How does a binder grip a surface with few side chains to hold? This site on alanine-tRNA ligase, the enzyme that loads alanine onto its tRNA, is rich in glycine, so much of what it presents is bare backbone, bordered by a helix and a mixture of charged, polar and aliphatic groups.

The target sequence: MPGVDAEALKTAAERLQQKLGESAVVLGSGTEGKVSLVAAFSKSVNGKGLQAGKFIGGIAKMCGGGGGGRPNLAQAGGRDPSKLKEALDSARELLVDGLR

The starting binder, a nanobody: QVQLVESGGGSVQAGGSLRLSCAASGSVSSIEAFGWFRQAPGKEREGVAALRVKTGKTYYANSVKGRFTVSLDNAKNTVYLQMNSLKPEDTALYYCAALIFDTDFPFNEYIYNYWGQGTQVTVSA

Computed backbone of the complex, before any changes:
Amino acid sequence: MPGVDAEALKTAAERLQQKLGESAVVLGSGTEGKVSLVAAFSKSVNGKGLQAGKFIGGIAKMCGGGGGGRPNLAQAGGRDPSKLKEALDSARELLVDGLR
Amino acid sequence: QVQLVESGGGSVQAGGSLRLSCAASGSVSSIEAFGWFRQAPGKEREGVAALRVKTGKTYYANSVKGRFTVSLDNAKNTVYLQMNSLKPEDTALYYCAALIFDTDFPFNEYIYNYWGQGTQVTVSA
């Protein structure tokens, strides 16, 4: 989601999780020299050992940044939007593997 | 969206005091914490002080503890940084930042969602 404000990104992640129910949601947005990432993980996802804060912090390193938060909702930032697609692809692969 | 505007910067002699202000507007009810950061020429940006809105809990870098005080006027949506006993090494561009997520990392600049333009503080010997 290019150029999306942080408040809008948070709201989108929360709404998507409500719609999907038990889910792992990761959203990202890039703009001038800035990356924003949000992760929203349900209780069933946490039960499988995945925590949003630890997960999104690891993904943000690919974008030259970091992050954290709670197991169910967390966020991260970075300075390299050119890495955003690669970071989101990695997130998808890690979530697929982790939720098996 | 949140907008942040810093003011109160300026030049002062060592040992002096300044008070910085940061006025927040827009979606101010979404703010969980405010942070003050600074960047001296040629150095990395560093956290200086932070305040959690709901609890009033404050955090300070060791280099400023005892000299700087962060406070919040909820009625005015304005956060302040009172800087006392200023030293030449406090010279920097000071930024106000706002965080809209609940997290325990007050000095992690990458989690702060909104930033002001900065206000210059210069401390001469």
């Amino acid at each position: 989601m290019p150029g999306v404000d942080a408040e809008a990104l948070k709201t989108a992640a929360e709404r998507l999780q409500q719609k999907l129910g038990e889910s792992a949601v990761v959203l990202g947005s890039g703009t001038e020299g800035k990356v924003s990432l949000v992760a929203a993980f349900s209780k069933s996802v946490n039960g499988k050992g995945l925590q949003a804060g630890k997960f999104i912090g690891g993904i943000a390193k690919m974008c030259g940044g970091g992050g954290g938060g709670r197991p169910n909702l967390a966020q991260a930032g970075g300075r390299d939007p050119s890495k955003l697609k690669e970071a989101l692809d990695s997130a998808r692969e890690l979530l697929v593997d982790g939720l098996r | 969206q949140v907008q942040l505007v810093e003011s109160g910067g300026g030049s002062v002699q060592a040992g002096g005091s300044l008070r910085l202000s940061c006025a927040a507007s827009g979606s101010v009810s979404s703010i969980e914490a405010f942070g003050w950061f600074r960047q001296a020429p040629g150095k990395e940006r560093e956290g200086v002080a932070a305040l959690r809105v709901k609890t009033g809990k404050t955090y300070y870098a060791n280099s400023v503890k005892g000299r700087f005080t962060v406070s919040l006027d909820n009625a005015k949506n304005t956060v302040y940084l009172q800087m006392n006993s200023l030293k030449p090494e406090d010279t920097a561009l000071y930024y106000c930042a706002a965080l809209i997520f609940d997290t325990d990392f007050p000095f992690n600049e990458y989690i702060y969602n909104y930033w002001g333009q900065g206000t210059q503080v210069t401390v001469s010997a």

All structures and binding effects here are computed rather than measured, and may be mistaken. Numbering runs sequentially along each chain, without an antibody scheme. Each variant is compared with the template, the best design so far. Substitutions are always in the binder, and the residues they touch belong to the target.

## F101Y/Y110F/N113H

In the binder's CDR3 loop, Phe101 nestles among the target's Lys10, Val38, Leu73, Ala74 and Gln75. Tyr110 lies on Gly65 and Gly77 and hydrogen-bonds to Gly77 and Arg79, while Asn113 touches Ala6 and hydrogen-bonds to Gln75. What does F101Y/Y110F/N113H do?

The modelled interaction gets much weaker, and no reliable pose emerges. A hydroxyl may be unwelcome in Phe101's largely nonpolar surroundings, but any of the three substitutions could be responsible.

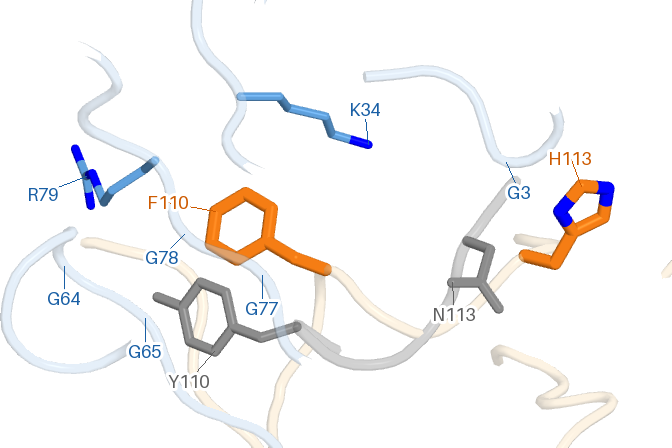
Y110F and N113H near target Gly3, Gly65, Gly77 and Arg79, with old side chains gray, new ones orange and target residues blue. Only one of the repeated predictions is pictured each time, with dashes for its possible hydrogen bonds; only those that persist from model to model count as bonds in the text.

## S30K/Y114D

Ser30 in CDR1 grazes the target's Glu7, and Tyr114 in CDR3 hydrogen-bonds to Asp5 and the Glu7 backbone. How does this edge take the charges of S30K/Y114D?

The modelled interaction weakens, and the binder's placement becomes uncertain. Lysine might suit an acidic neighbor, but aspartate removes a ring and puts negative charge near two carboxylates, which plausibly repel it.

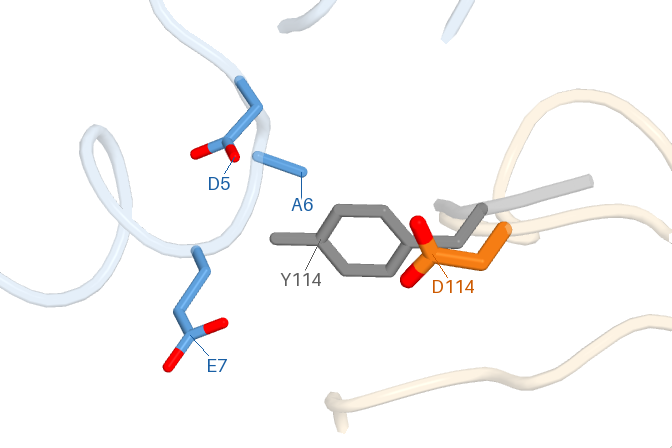
Y114D beside target Asp5, Ala6 and Glu7.

## F101Y/N108G/Y110P

Phe101 sits against the target's Val38 and Leu73, Asn108 brushes Gly66 and Gly67, and Tyr110 pairs its backbone with Gly77. What follows from F101Y/N108G/Y110P?

A far weaker modelled interaction follows, with no dependable pose. Proline lacks both an aromatic face and an amide hydrogen, and glycine loosens a loop, so CDR3 may lose its fit along the strands.

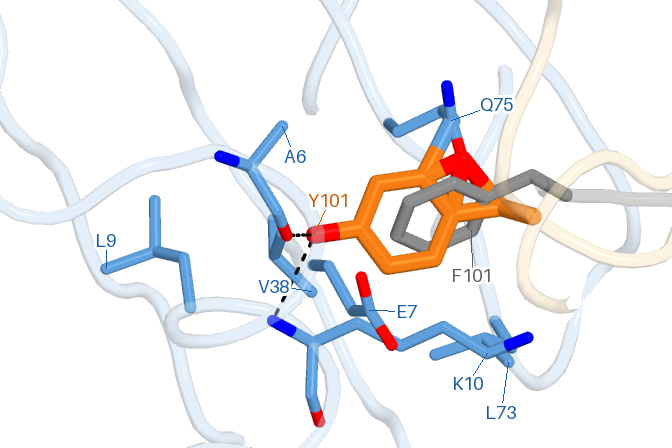
F101Y among target Lys10, Val38, Leu73 and Gln75.

## L99T/F105V/Y110F

Within CDR3, Leu99 just reaches the target's Gln75, Phe105 rests on Gly68, and Tyr110 covers Gly65 and Gly77 while hydrogen-bonding to Arg79. Which way does L99T/F105V/Y110F move things?

The modelled interaction gets much stronger, and this variant becomes the template. Phe110 gives up tyrosine's hydrogen bonds but lies across Gly65, Gly66, Gly77 and Arg79. Thr99 still only grazes Gln75, and Val105 has no lasting contact. Elsewhere, the binder's Glu109 gains a salt bridge to Arg79 and Ile100 settles against Lys10, while Ser27 loses its bond to Glu7 and Tyr114 leaves Asp5.

Glycine leaves flat peptide groups accessible, and a plain ring may lie on them better without a hydroxyl to satisfy. Still, no substitution is isolated, and Y110F also appears in the much weaker first variant.

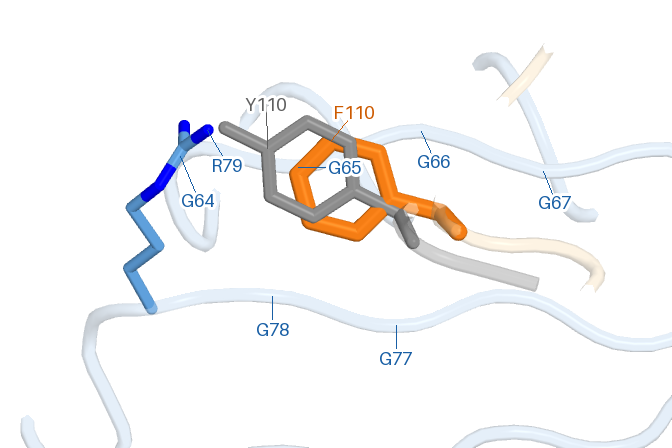
Y110F beside target Gly65, Gly66, Gly77 and Arg79.

## I100F/D102Q/I111L

Ile100 leans on the target's Glu7 and Lys10, Asp102 on Arg70, and Ile111 on Gly67, with a backbone hydrogen bond to Gln75. How does I100F/D102Q/I111L fare?

It leaves the modelled interaction far weaker and the pose unresolved. Glutamine removes a negative charge beside arginine, and replacing two beta-branched residues may disturb the loop's shape.

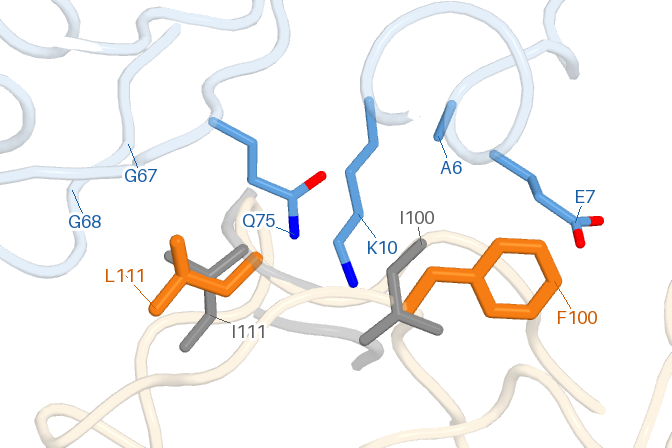
I111L and I100F with target Glu7, Lys10, Gly67 and Gln75.

## I100K/F101S/Y114F

Ile100 and Phe101 both touch the target's Lys10, and Tyr114 now hydrogen-bonds to Glu7 and the Gly3 backbone. What should we expect of I100K/F101S/Y114F?

Here the modelled interaction gets much weaker. With no trustworthy pose we can only infer why: serine vacates the space a ring fills, lysine brings like charge toward Lys10, and Phe114 has no hydroxyl to offer.

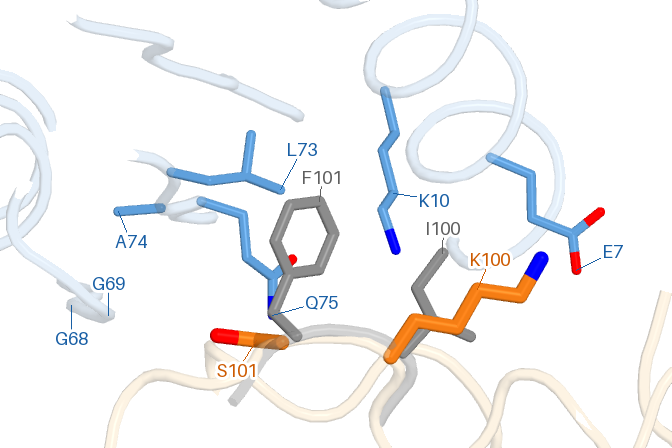
F101S and I100K, laid onto the template's pose, near target Glu7, Lys10, Leu73 and Gln75.

## F107L/I111V

Phe107 in CDR3 has no persistent target contact, while Ile111 touches Gly67 and makes a backbone hydrogen bond to Gln75. What comes of trimming both with F107L/I111V?

The modelled interaction gets stronger, and both substitutions join the template. Val111 keeps those contacts and also nestles against Gln75, while Leu107 stays off the target. The binder's Asp104 gains a hydrogen bond to the Gly69 backbone, and Tyr114 loses its bond to Gly3. Valine keeps the beta branch with less bulk, perhaps letting the loop sit closer, though Leu107 could help indirectly.

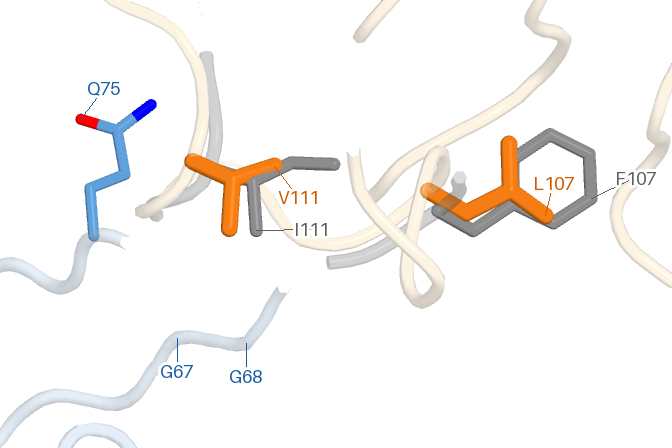
I111V and F107L, with target Gly67, Gly68 and Gln75.

## F101Q/T103H

Phe101 spans the target's helix and strands, from Lys10 to Val38 and Leu73, and Thr103 makes a backbone hydrogen bond to Arg70. What does F101Q/T103H bring?

It brings a much weaker modelled interaction, without a settled pose. A flexible, polar amide is probably a poor stand-in for the ring, although histidine near Arg70 may contribute.

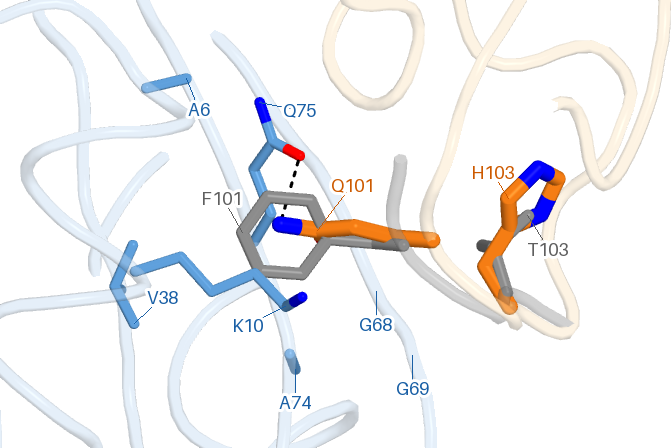
F101Q and T103H with target Lys10, Val38, Gly69 and Gln75.

## R52K/I100P/F110N

The binder's Arg52, in CDR2, sits near the target's like-charged Arg70. Ile100 touches Glu7 and Lys10, and Phe110 covers Gly65, Gly66, Gly77, Gly78 and Arg79. Where does R52K/I100P/F110N lead?

The modelled interaction becomes far weaker. Lys52 leaves the like charges together, Pro100 keeps the backbone bond to Lys10 but shifts its packing to Ala6, and Asn110 reaches only Gly66 and Gly77. Tyr114 also swaps its bond from Glu7 to Asp5. Thinner coverage of both helix and glycines is a likely cause.

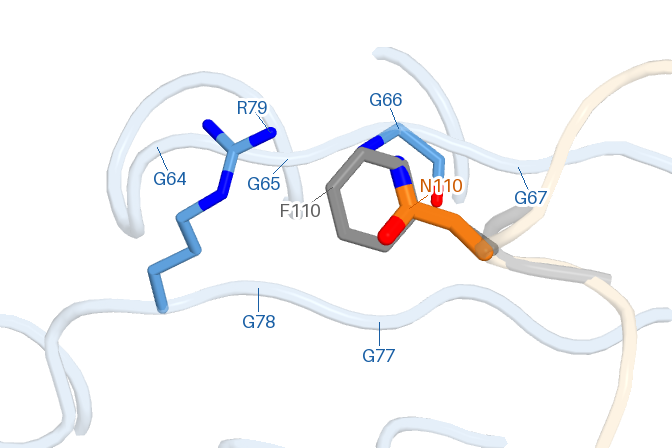
F110N beside target Gly65, Gly66, Gly77, Gly78 and Arg79.

## F101Y/F110E/N113R

Phe101 meets the target's Val38 and Leu73, Phe110 covers the glycines, and Asn113 touches Ala6 while hydrogen-bonding to Gly3 and Gln75. How does the site respond to F101Y/F110E/N113R?

The modelled interaction weakens sharply, and no clear pose remains. Glutamate may pay to shed water against bare backbone, and arginine may be too long for Asn113's place. F101Y again accompanies a loss, though never alone.

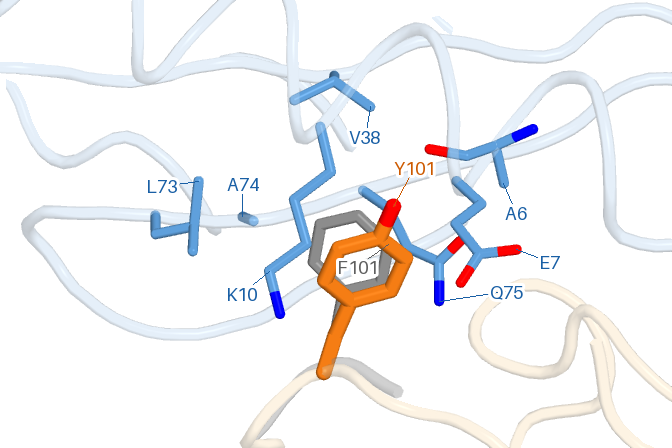
F101Y, laid onto the template's pose, among target Lys10, Val38, Leu73 and Gln75.

## D104S/N108T/F110Y

Asp104 hydrogen-bonds to the target's Gly69 backbone, Asn108 skims Gly67, and Phe110 lies over the glycines and Arg79. What happens when D104S/N108T/F110Y restores the tyrosine?

The result is a much weaker modelled interaction. Ser104 keeps the Gly69 contacts, Thr108 loses touch, and Val105 now meets Gly67. Tyr110 regains its hydrogen bond to Arg79 but no longer packs against Arg79 or Gly66. This fits a preference for the plain ring, although such modest contact changes do not fully explain so large a loss.

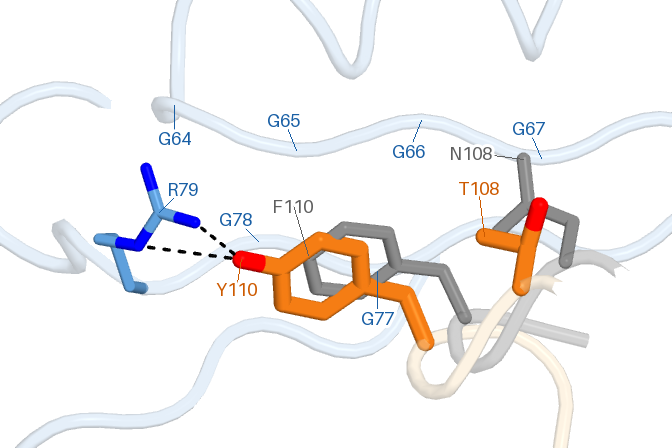
F110Y and N108T near target Gly66, Gly67, Gly77 and Arg79.

## V111L/N113S/Y114K

Val111 and Asn113 both hydrogen-bond to the target's Gln75, and Tyr114 rests on Gly3 while bonding to Glu7. What is the effect of V111L/N113S/Y114K?

The modelled interaction gets far weaker, and the binder cannot be placed reliably. Leucine may crowd the strand and serine may fall short of Gln75. Any attraction between Lys114 and Glu7 appears insufficient to compensate.

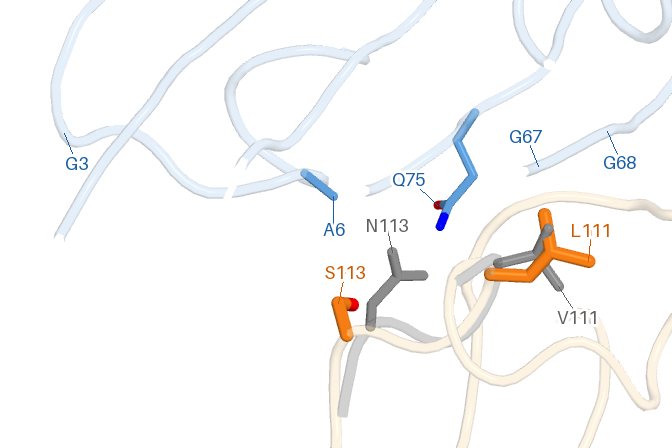
V111L and N113S with target Gly3, Ala6, Gly67 and Gln75.

## F101L/F110T/Y114R

Three binder rings meet the target: Phe101 by Val38 and Leu73, Phe110 on the glycines, and Tyr114 at Gly3 and Glu7. What if F101L/F110T/Y114R replaces them all?

Then the modelled interaction is much weaker, with no convincing pose. Losing so much flat surface probably matters, but the cost of each ring cannot be separated.

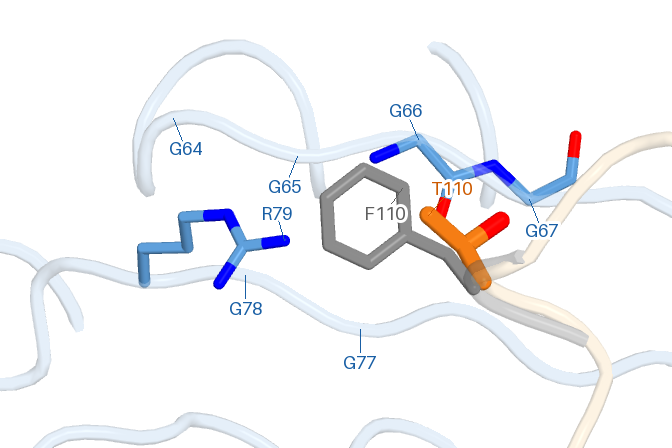
F110T, laid onto the template's pose, by target Gly65, Gly66, Gly77 and Arg79.

## R52I/V105N/F110Y

The binder's Arg52 lies near the target's Arg70, Val105 lightly contacts Gly67 and Gly68, and Phe110 covers the glycine patch. How does R52I/V105N/F110Y compare?

Its modelled interaction is far weaker and its pose uncertain. Any relief from removing a like charge seems outweighed. Tyrosine at 110 is again a suspect, though Arg52 could also support the binder's own structure.

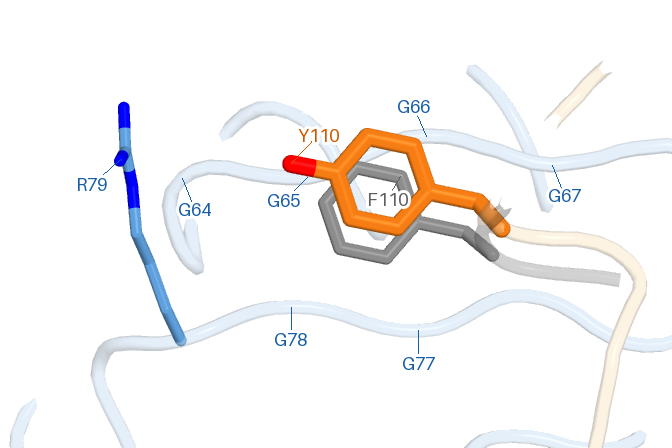
F110Y near target Gly65, Gly66, Gly77, Gly78 and Arg79.

## I100R/D102Q/F110T

Ile100 lies against the target's Glu7 and Lys10, Asp102 forms a salt bridge with Arg70, and Phe110 spans the glycines. What do we get from I100R/D102Q/F110T?

We get a much weaker modelled interaction and no pose to trust. Arginine could pair with Glu7 but must also face Lys10, glutamine cannot keep the salt bridge, and threonine probably covers little backbone.

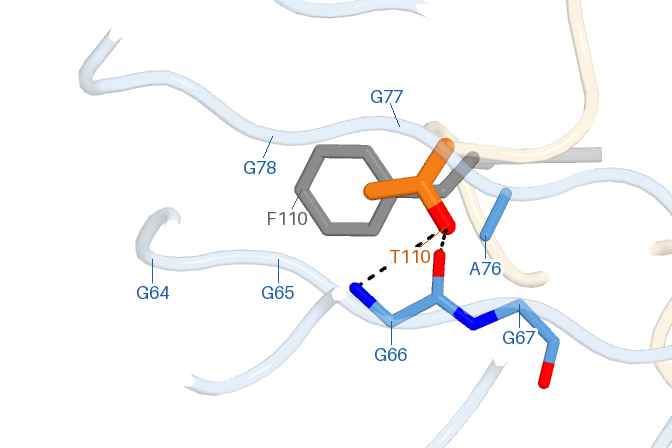
F110T with target Gly65, Gly66, Ala76, Gly77 and Gly78.

## I100M/D102S/T103L

Ile100 touches the target's helix, while Asp102 and Thr103 hold Arg70 by a salt bridge and a backbone hydrogen bond. How does I100M/D102S/T103L turn out?

The modelled interaction weakens greatly, leaving the pose in doubt. Serine, like glutamine, removes the charge facing Arg70. That is a plausible cause, but every variant that changes Asp102 also changes Ile100.

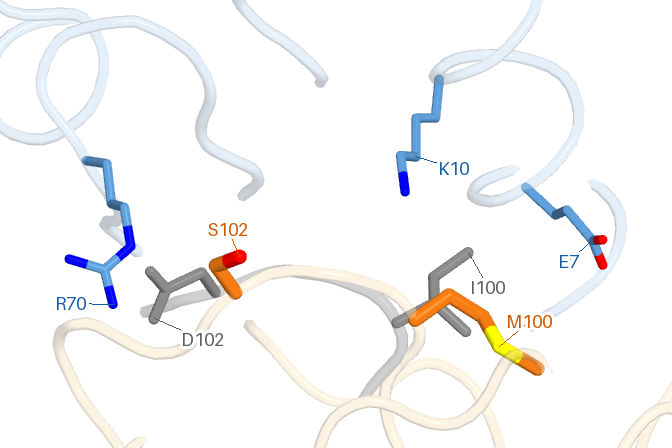
D102S and I100M beside target Glu7, Lys10 and Arg70.

## What the site favors

The best design carries L99T/F105V/F107L/Y110F/I111V. Its modelled interaction is much stronger than the starting nanobody's, and its interface is predicted with moderate confidence.

Its sequence: QVQLVESGGGSVQAGGSLRLSCAASGSVSSIEAFGWFRQAPGKEREGVAALRVKTGKTYYANSVKGRFTVSLDNAKNTVYLQMNSLKPEDTALYYCAATIFDTDVPLNEFVYNYWGQGTQVTVSA

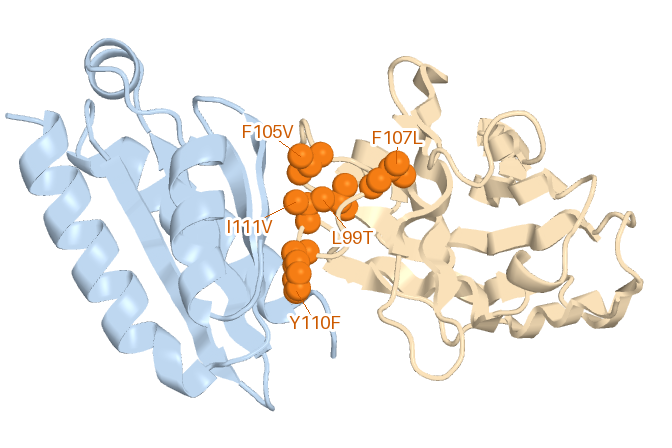
The whole final complex, with the target pale blue, the binder pale orange and side chains that differ from the start as orange spheres.

So what does this target want? The predictions favor a CDR3 with two plain aromatic rings: Phe101 between the target's helix and strands, and Phe110 across the glycines and Arg79. They favor beta-branched nonpolar residues alongside, with Ile100 against Glu7 and Lys10 and a compact Val111 against Gly67 and Gln75.

Around this core, the favored design pairs acidic Asp102 and Glu109 with the target's Arg70 and Arg79. It supplies hydrogen bonds from Thr99 and Asn113 to Gln75, from Asp104 to Gly69, and from Tyr114 to Glu7. Large rings appear unnecessary at binder positions 105 and 107.

Because the substitutions come in groups, each preference remains an inference. With that caution, the predictions argue against polar or smaller replacements for the two phenylalanines, extra bulk at 111, loss of the charge at 102, and a charged residue at 114.